# Substitutions in a minibinder against a DUF4124 domain-containing protein

The target is a DUF4124 domain-containing protein from Methylococcales.

Target sequence: MKYLALILIMLSSTVMAEEIYFCSDNSANGFKKKQGRYKATAFNPKKFGMKLLDDGHIVINSPSMDSAGLYSCIKPVRFTPQTLSYDISTRWKSCASSNGYLFNFNSNNGRYVFAKGYGYVFSDNDGDSVAIRIGICTIN

Starting binder: DKIQEKIDKALELLKDDKSEEAVPMRKVLRKAKKGELSEEMTDTALSIAKDIADGKFNFSPDDDN

In silico complex, binder last:
Amino acid sequence: MKYLALILIMLSSTVMAEEIYFCSDNSANGFKKKQGRYKATAFNPKKFGMKLLDDGHIVINSPSMDSAGLYSCIKPVRFTPQTLSYDISTRWKSCASSNGYLFNFNSNNGRYVFAKGYGYVFSDNDGDSVAIRIGICTIN
Amino acid sequence: DKIQEKIDKALELLKDDKSEEAVPMRKVLRKAKKGELSEEMTDTALSIAKDIADGKFNFSPDDDN
């Protein structure tokens, strides 16, 4: 009797939902070094996962190792010149990785901007690129 | 009607898939079926669900090759 009730309780356990986002680029454009010069380039759109952490930061899961990992997020502060005051009344997050990626995300409409902005600045290596991607994330 | 058929087909493709990608995607698709997602979010979910079913979407690229 007692063991049967324990088994029934364990069998009725629920799966906890995670805050996981599925993201897909609509468009990806930027500059890539070709034959010694940076030229305007269209990049292949990518699909990736994004996990929202309890502390408000994010992890981007991607087959591209360069853009994957932890992003530290803030809510942008808006200055109101009419009242000479600052207001934290944004509907989106501004996020950055330690290696210079930026991810701005609005959870209400799922829209993001994903930018790689460091390549050209740091060196003149083959394969360096600067890219901006826009797209949609959807949540479970 | 046509979008609902696409959602139903996507759910069918993933119904027995226990991967770490498919489980939360089925939850997203059920929200889409209830009309709780925008058209843009629904289209995104359908596109990614197909990639999950085809093995072309991976949260954790454990293997570099």

All structures and outcomes described here are computed predictions, not experimental measurements.

## M41L and D64M

In the starting binder, the first working design, Met41 in helix 3 rests against target Asn109 and Thr138, while Asp64 in the tail has no stable contact. Following M41L and D64M, the binder is predicted to bind less tightly. The mutant cannot be placed reliably. Branched leucine may fit less well than flexible methionine, but either substitution could be responsible.

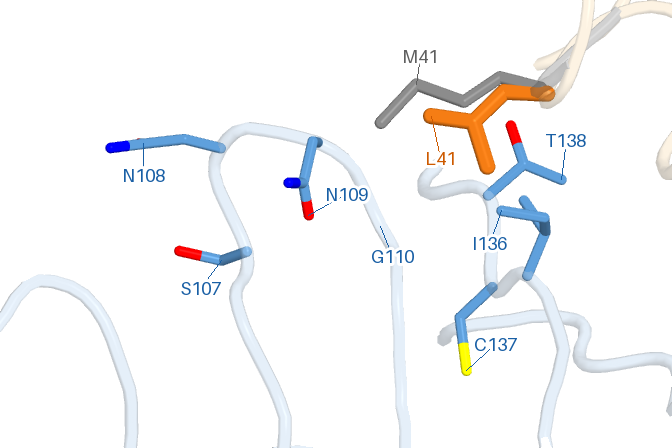
M41L overlaid on the earlier pose, with the old side chain gray, the new one orange and target residues, including Asn109 and Thr138, blue. Each close-up shows one of several predicted models, with close polar atoms joined by dashes; the text follows the consensus of the predictions, so the two can differ.

## F57V and N58K

Binder loop residue Phe57 lies against target Phe22, Lys47 and Phe48; neighboring Asn58 has no steady partner. With F57V and N58K in place, the binder is expected to fall far short of the working design. No dependable pose emerges, possibly because valine is too small to replace the ring in this aromatic patch.

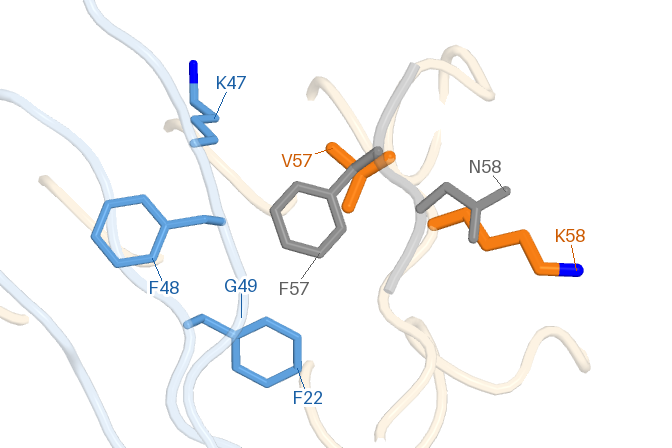
F57V and N58K beside target Phe22, Lys47 and Phe48.

## E21D and F59L

Binder Glu21 in helix 2 grazes target Phe22, and loop residue Phe59 covers target Ile20, Phe22, Gly49 and Asn61. The computed verdict on E21D and F59L is essentially unchanged binding, and neither is kept. Leu59 disengages and the pose shifts: binder Asn58 meets target Pro63, while Pro61 and Asp64 form backbone hydrogen bonds to target Lys46 and Ser129. These gains may offset the lost ring.

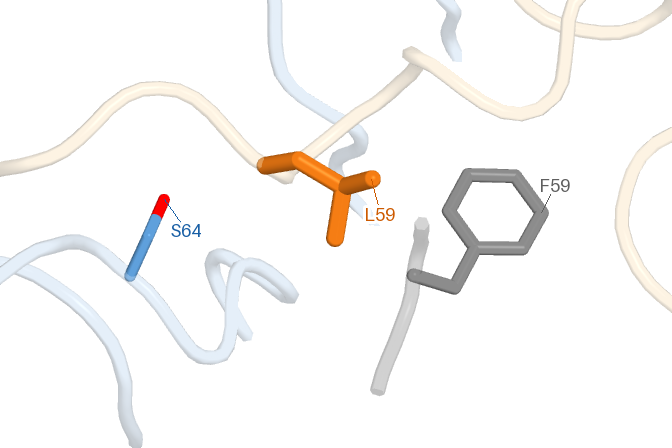
F59L near target Ser64, with the old binder overlaid on the new pose.

## F57A

This mutant changes only binder Phe57, the partner of target Phe22, Lys47 and Phe48. Following F57A, predicted binding is far weaker. The binder has no reliable placement, suggesting that the ring is an anchor for which a methyl group cannot substitute.

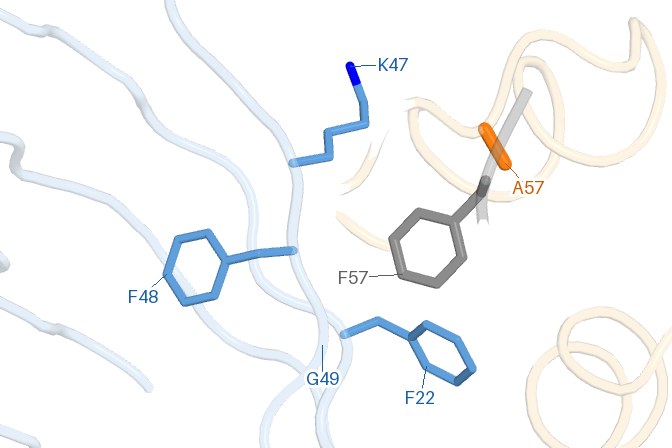
F57A beside target Phe22, Lys47 and Phe48.

## K2E and V28T

Binder Lys2 in helix 1 makes no lasting contact; Val28 in helix 2 touches target Phe22, Thr138, Ile139 and Asn140. With K2E and V28T in place, the binder is predicted to outperform the working design, and both are carried forward. Thr28 still packs against target Thr138 and Ile139 and hydrogen-bonds to the backbone of Ile139 and Asn140. Binder Met41 and Thr44 gain contacts with target Thr138. Threonine probably helps by adding a hydroxyl within valine's shape, although K2E may contribute.

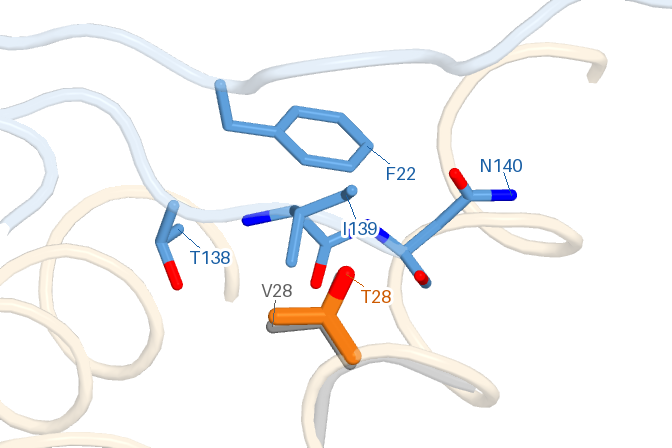
V28T beside target Phe22, Thr138, Ile139 and Asn140.

## M25P

Binder Met25 in helix 2 leans on target Phe22. The modelled verdict on M25P is greatly reduced binding. No trustworthy pose is found. Proline lacks the amide hydrogen needed within a helix, so it probably distorts helix 2 as well as removing methionine's packing.

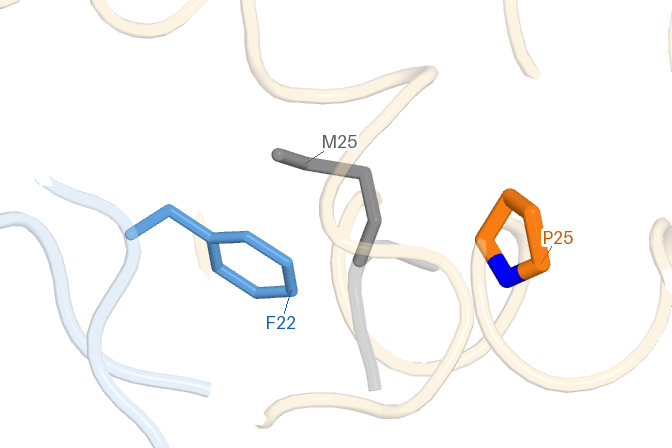
M25P overlaid on the earlier pose beside target Phe22.

## L37Q and M41A

Binder loop residue Leu37 brushes target Thr138 and Ile139. Met41 contacts target Asn109 and Thr138, with a backbone hydrogen bond to the latter. Following L37Q and M41A, the binder is expected to bind less tightly. Gln37 packs more closely and bonds to the target Ile139 backbone, but binder Thr28 loses its bond there, and Pro24 and Lys27 leave target Asn140. Ala41 only skims the surface, so lost packing plausibly outweighs the gain.

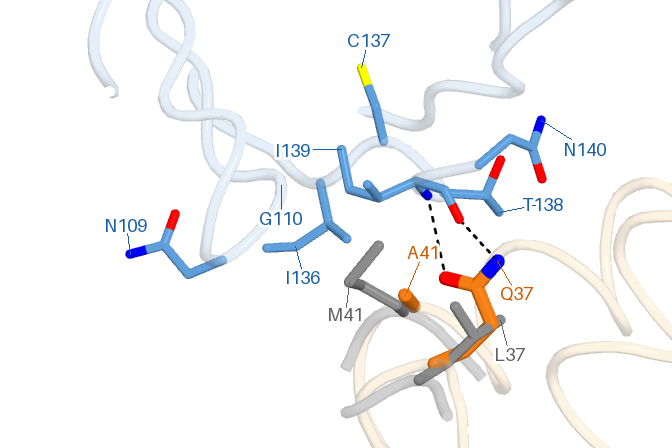
M41A and L37Q near target Asn109, Thr138 and Ile139.

## K31A and E40L

Binder Lys31 in helix 2 touches target Asn140 and hydrogen-bonds to its backbone. Glu40 in helix 3 forms a salt bridge with target Arg111 and contacts Ile136. With K31A and E40L in place, the binder is predicted to underperform the working design by a wide margin. Both polar links disappear, and helix 2 loses further contacts, although binder Met41 reaches target Ile139. The likely cause is that nonpolar side chains cannot satisfy these polar partners; the individual costs are unresolved.

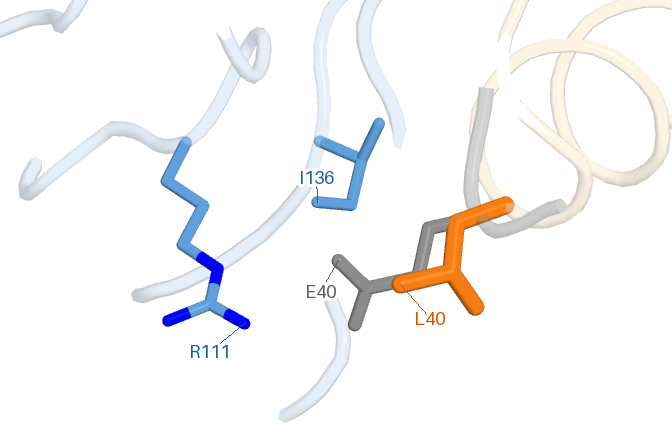
E40L beside target Arg111 and Ile136.

## N58S

Binder Asn58, between the loop's two phenylalanines, now lightly touches target Pro63. The computed verdict on N58S is improved binding, and this mutant becomes the working design. Ser58 has no persistent target partner, so the contacts do not explain the gain.

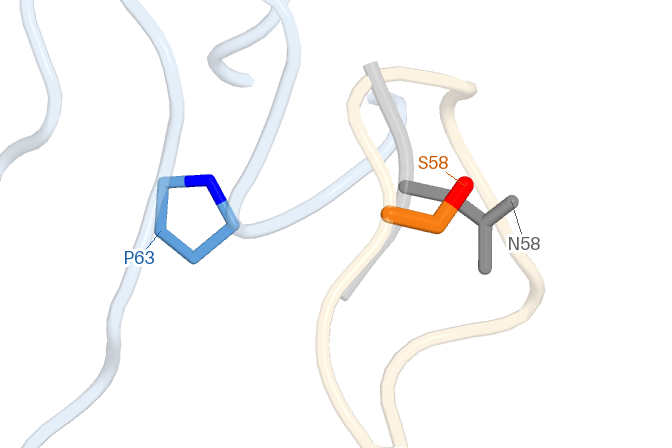
N58S near target Pro63.

## D62N and D63N

In the binder's tail, Asp62 grazes target Pro63 and Asp63 has no regular contact. Following D62N and D63N, the binder is predicted to bind far less tightly. Neither asparagine engages the target steadily. Removing negative charge might weaken longer-range attraction to target lysines, but direct contacts offer little explanation.

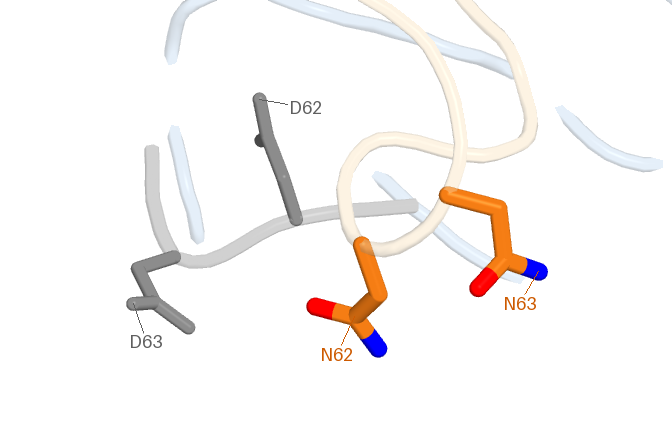
D62N and D63N, with the old binder overlaid on the new pose.

## P61G and D63N

In the working design, neither Pro61 nor Asp63 of the tail holds a steady target contact. With P61G and D63N in place, the binder is expected to outperform the working design, and both are retained. Gly61 brushes target Pro63, while Asn63 lies against target Lys47 and hydrogen-bonds to its backbone. Binder Asp62 and Asp64 gain salt bridges to target Lys46, and Asn65 bonds to target Ser24. Glycine may free the tail to lie along the strand. Since the preceding mutant also carries D63N, the accompanying substitution appears to matter.

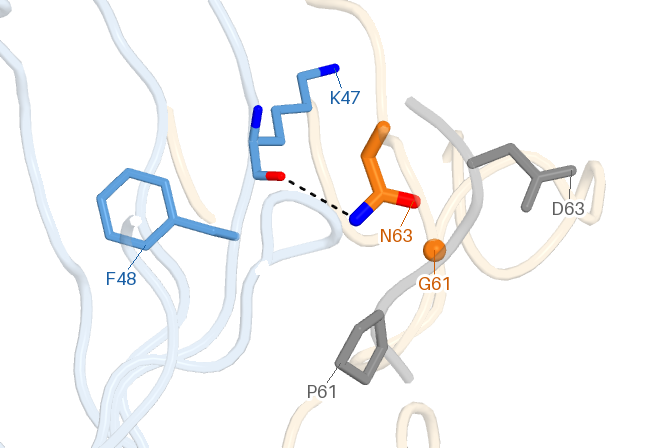
D63N and P61G near target Lys47 and Phe48, with the old binder overlaid on the new pose.

## P24D and D62N

Binder Pro24 in helix 2 sits against target Ile20, Phe22 and Asn140; Asp62 pairs with target Lys46 and touches Pro63. The predicted verdict on P24D and D62N is much weaker binding. Asp24 keeps proline's partners and adds a hydrogen bond to target Asn140. However, Asn62 lacks the salt bridge, and binder Asn63 and Asn65 lose hydrogen bonds. A loosened tail would fit the poor showing of both D62N mutants, though placing a carboxylate against hydrophobic residues may also be costly.

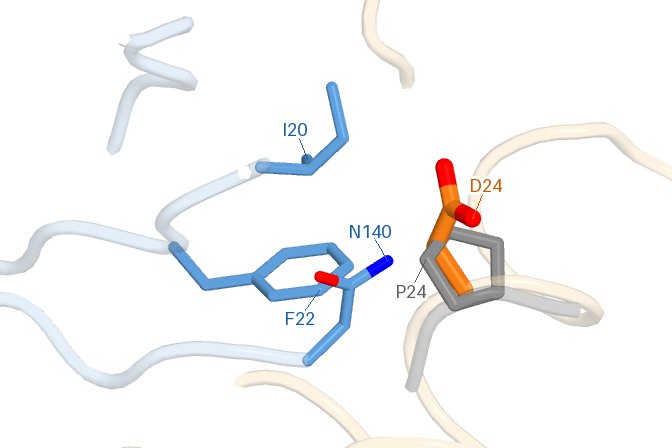
P24D beside target Ile20, Phe22 and Asn140.

## T28Y and F57A

Binder Thr28 bonds to the target backbone at Ile139 and Asn140, and Phe57 contacts target Phe22, Lys47 and Phe48. Following T28Y and F57A, modelled binding is far weaker. The complex has no well-defined arrangement. Tyrosine may be too bulky, but F57A is already very damaging alone, so the effect of T28Y is unclear.

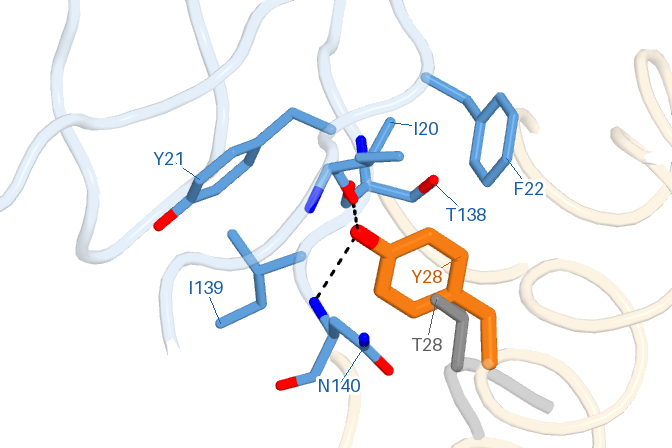
T28Y near target Phe22, Thr138, Ile139 and Asn140.

## I48W and I52L

In binder helix 3, Ile48 nestles against target Phe22, Cys23 and Lys47, while Ile52 just reaches Phe22. With I48W and I52L in place, the binder is predicted to trail the working design badly. Trp48 adds packing with target Phe48 and hydrogen bonds to Ser24 and the Cys23 backbone; Leu52 settles on target Phe22. Yet the pose shifts: binder Glu20 and Glu21 gain contacts as Pro24 and Thr28 lose some with target Ile139 and Asn140. The larger ring may push the binder out of a better alignment.

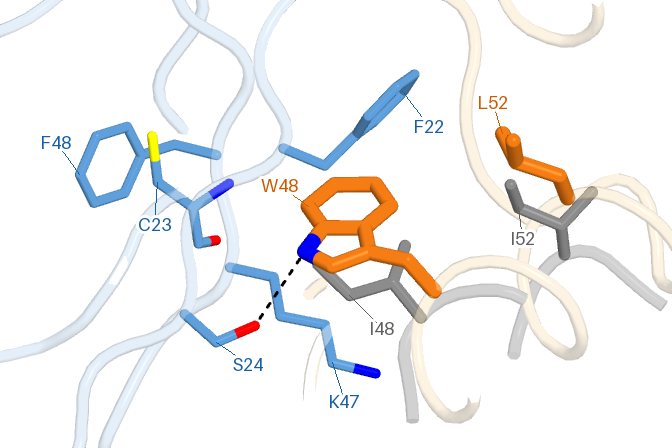
I48W and I52L beside target Phe22, Cys23, Ser24, Lys47 and Phe48.

## M25E and I48K

Binder Met25 and Ile48 both touch target Phe22, with Ile48 also reaching target Cys23 and Lys47. The computed verdict on M25E and I48K is sharply reduced binding. No convincing pose remains. Burying charges against the aromatic ring is probably unfavorable, and binder Lys48 may also repel target Lys47.

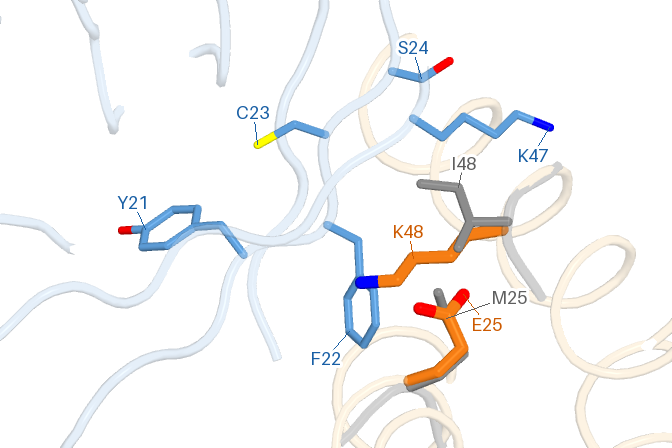
I48K and M25E overlaid on the earlier pose near target Phe22, Cys23 and Lys47.

## S47Q

Binder Ser47 in helix 3 hydrogen-bonds to target Lys47. Following S47Q, the binder is expected to bind much less tightly. Gln47 bonds to target Ser24 and Lys47 and rests against the lysine, but binder Ile48 loses its packing with target Cys23 and Lys47. The longer side chain seems to gain contacts at its neighbor's expense.

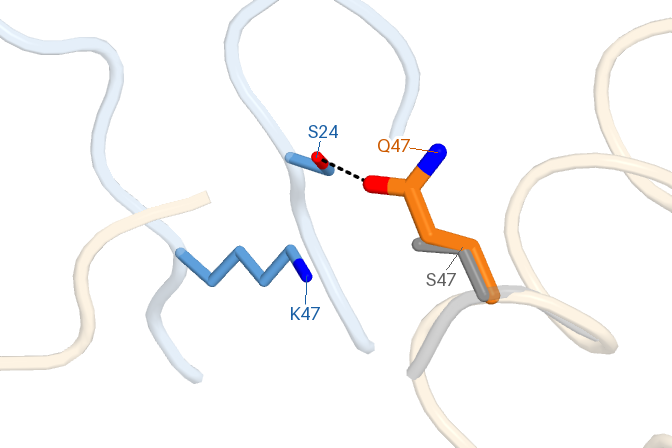
S47Q beside target Ser24 and Lys47.

## P24L and K31V

Binder Pro24 contacts target Ile20, Phe22 and Asn140, and Lys31 bonds to the target Asn140 backbone. With P24L and K31V in place, the binder is predicted to underperform the working design. Leu24 retains only target Ile20 and Phe22, while Val31 touches Asn140 without a hydrogen bond. A weaker hold on this terminal target residue is a plausible cause.

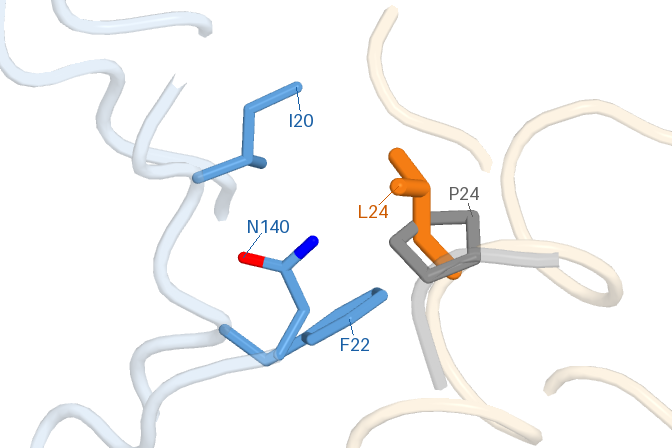
P24L beside target Ile20, Phe22 and Asn140.

## Final design: K2E, V28T, N58S, P61G and D63N

The best design overall carries these five substitutions. It has a confidently modelled interface and is predicted to bind far better than the starting binder.

Final sequence: DEIQEKIDKALELLKDDKSEEAVPMRKTLRKAKKGELSEEMTDTALSIAKDIADGKFSFSGDNDN

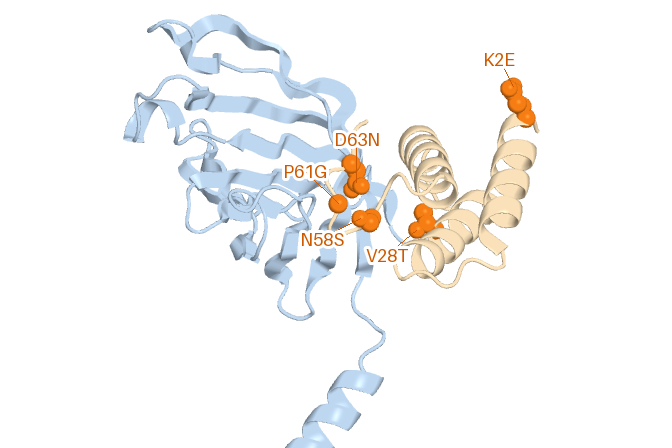
The final complex, with the target pale blue, the binder pale orange and side chains that differ from the start as orange spheres.

The predictions favor a hydrophobic cover over target Phe22 and the adjoining strands, supplied by binder Pro24, Met25, Ile48, Phe57 and Phe59. The ring at binder position 57 appears especially important, whereas leucine at 59 is tolerated alongside E21D, with a shifted pose.

Around this core, they favor closely fitting polar groups. Binder Thr28 and Lys31 bond to the target's terminal backbone, beside the packing of binder Met41 against target Thr138. Binder Glu40 and Asp51 pair with target Arg111 and Lys47, respectively, and a small serine suits binder position 47. In the tail, the preferred combination is Ser58, Gly61 and Asn63, with Asp62 and Asp64 facing target Lys46.

The predictions argue against proline at binder position 25, charges in the hydrophobic core, and changes that remove salt bridges or bonds to the target backbone. They also disfavor the larger side chains tried at binder positions 47 and 48, where new hydrogen bonds come with the loss of established contacts.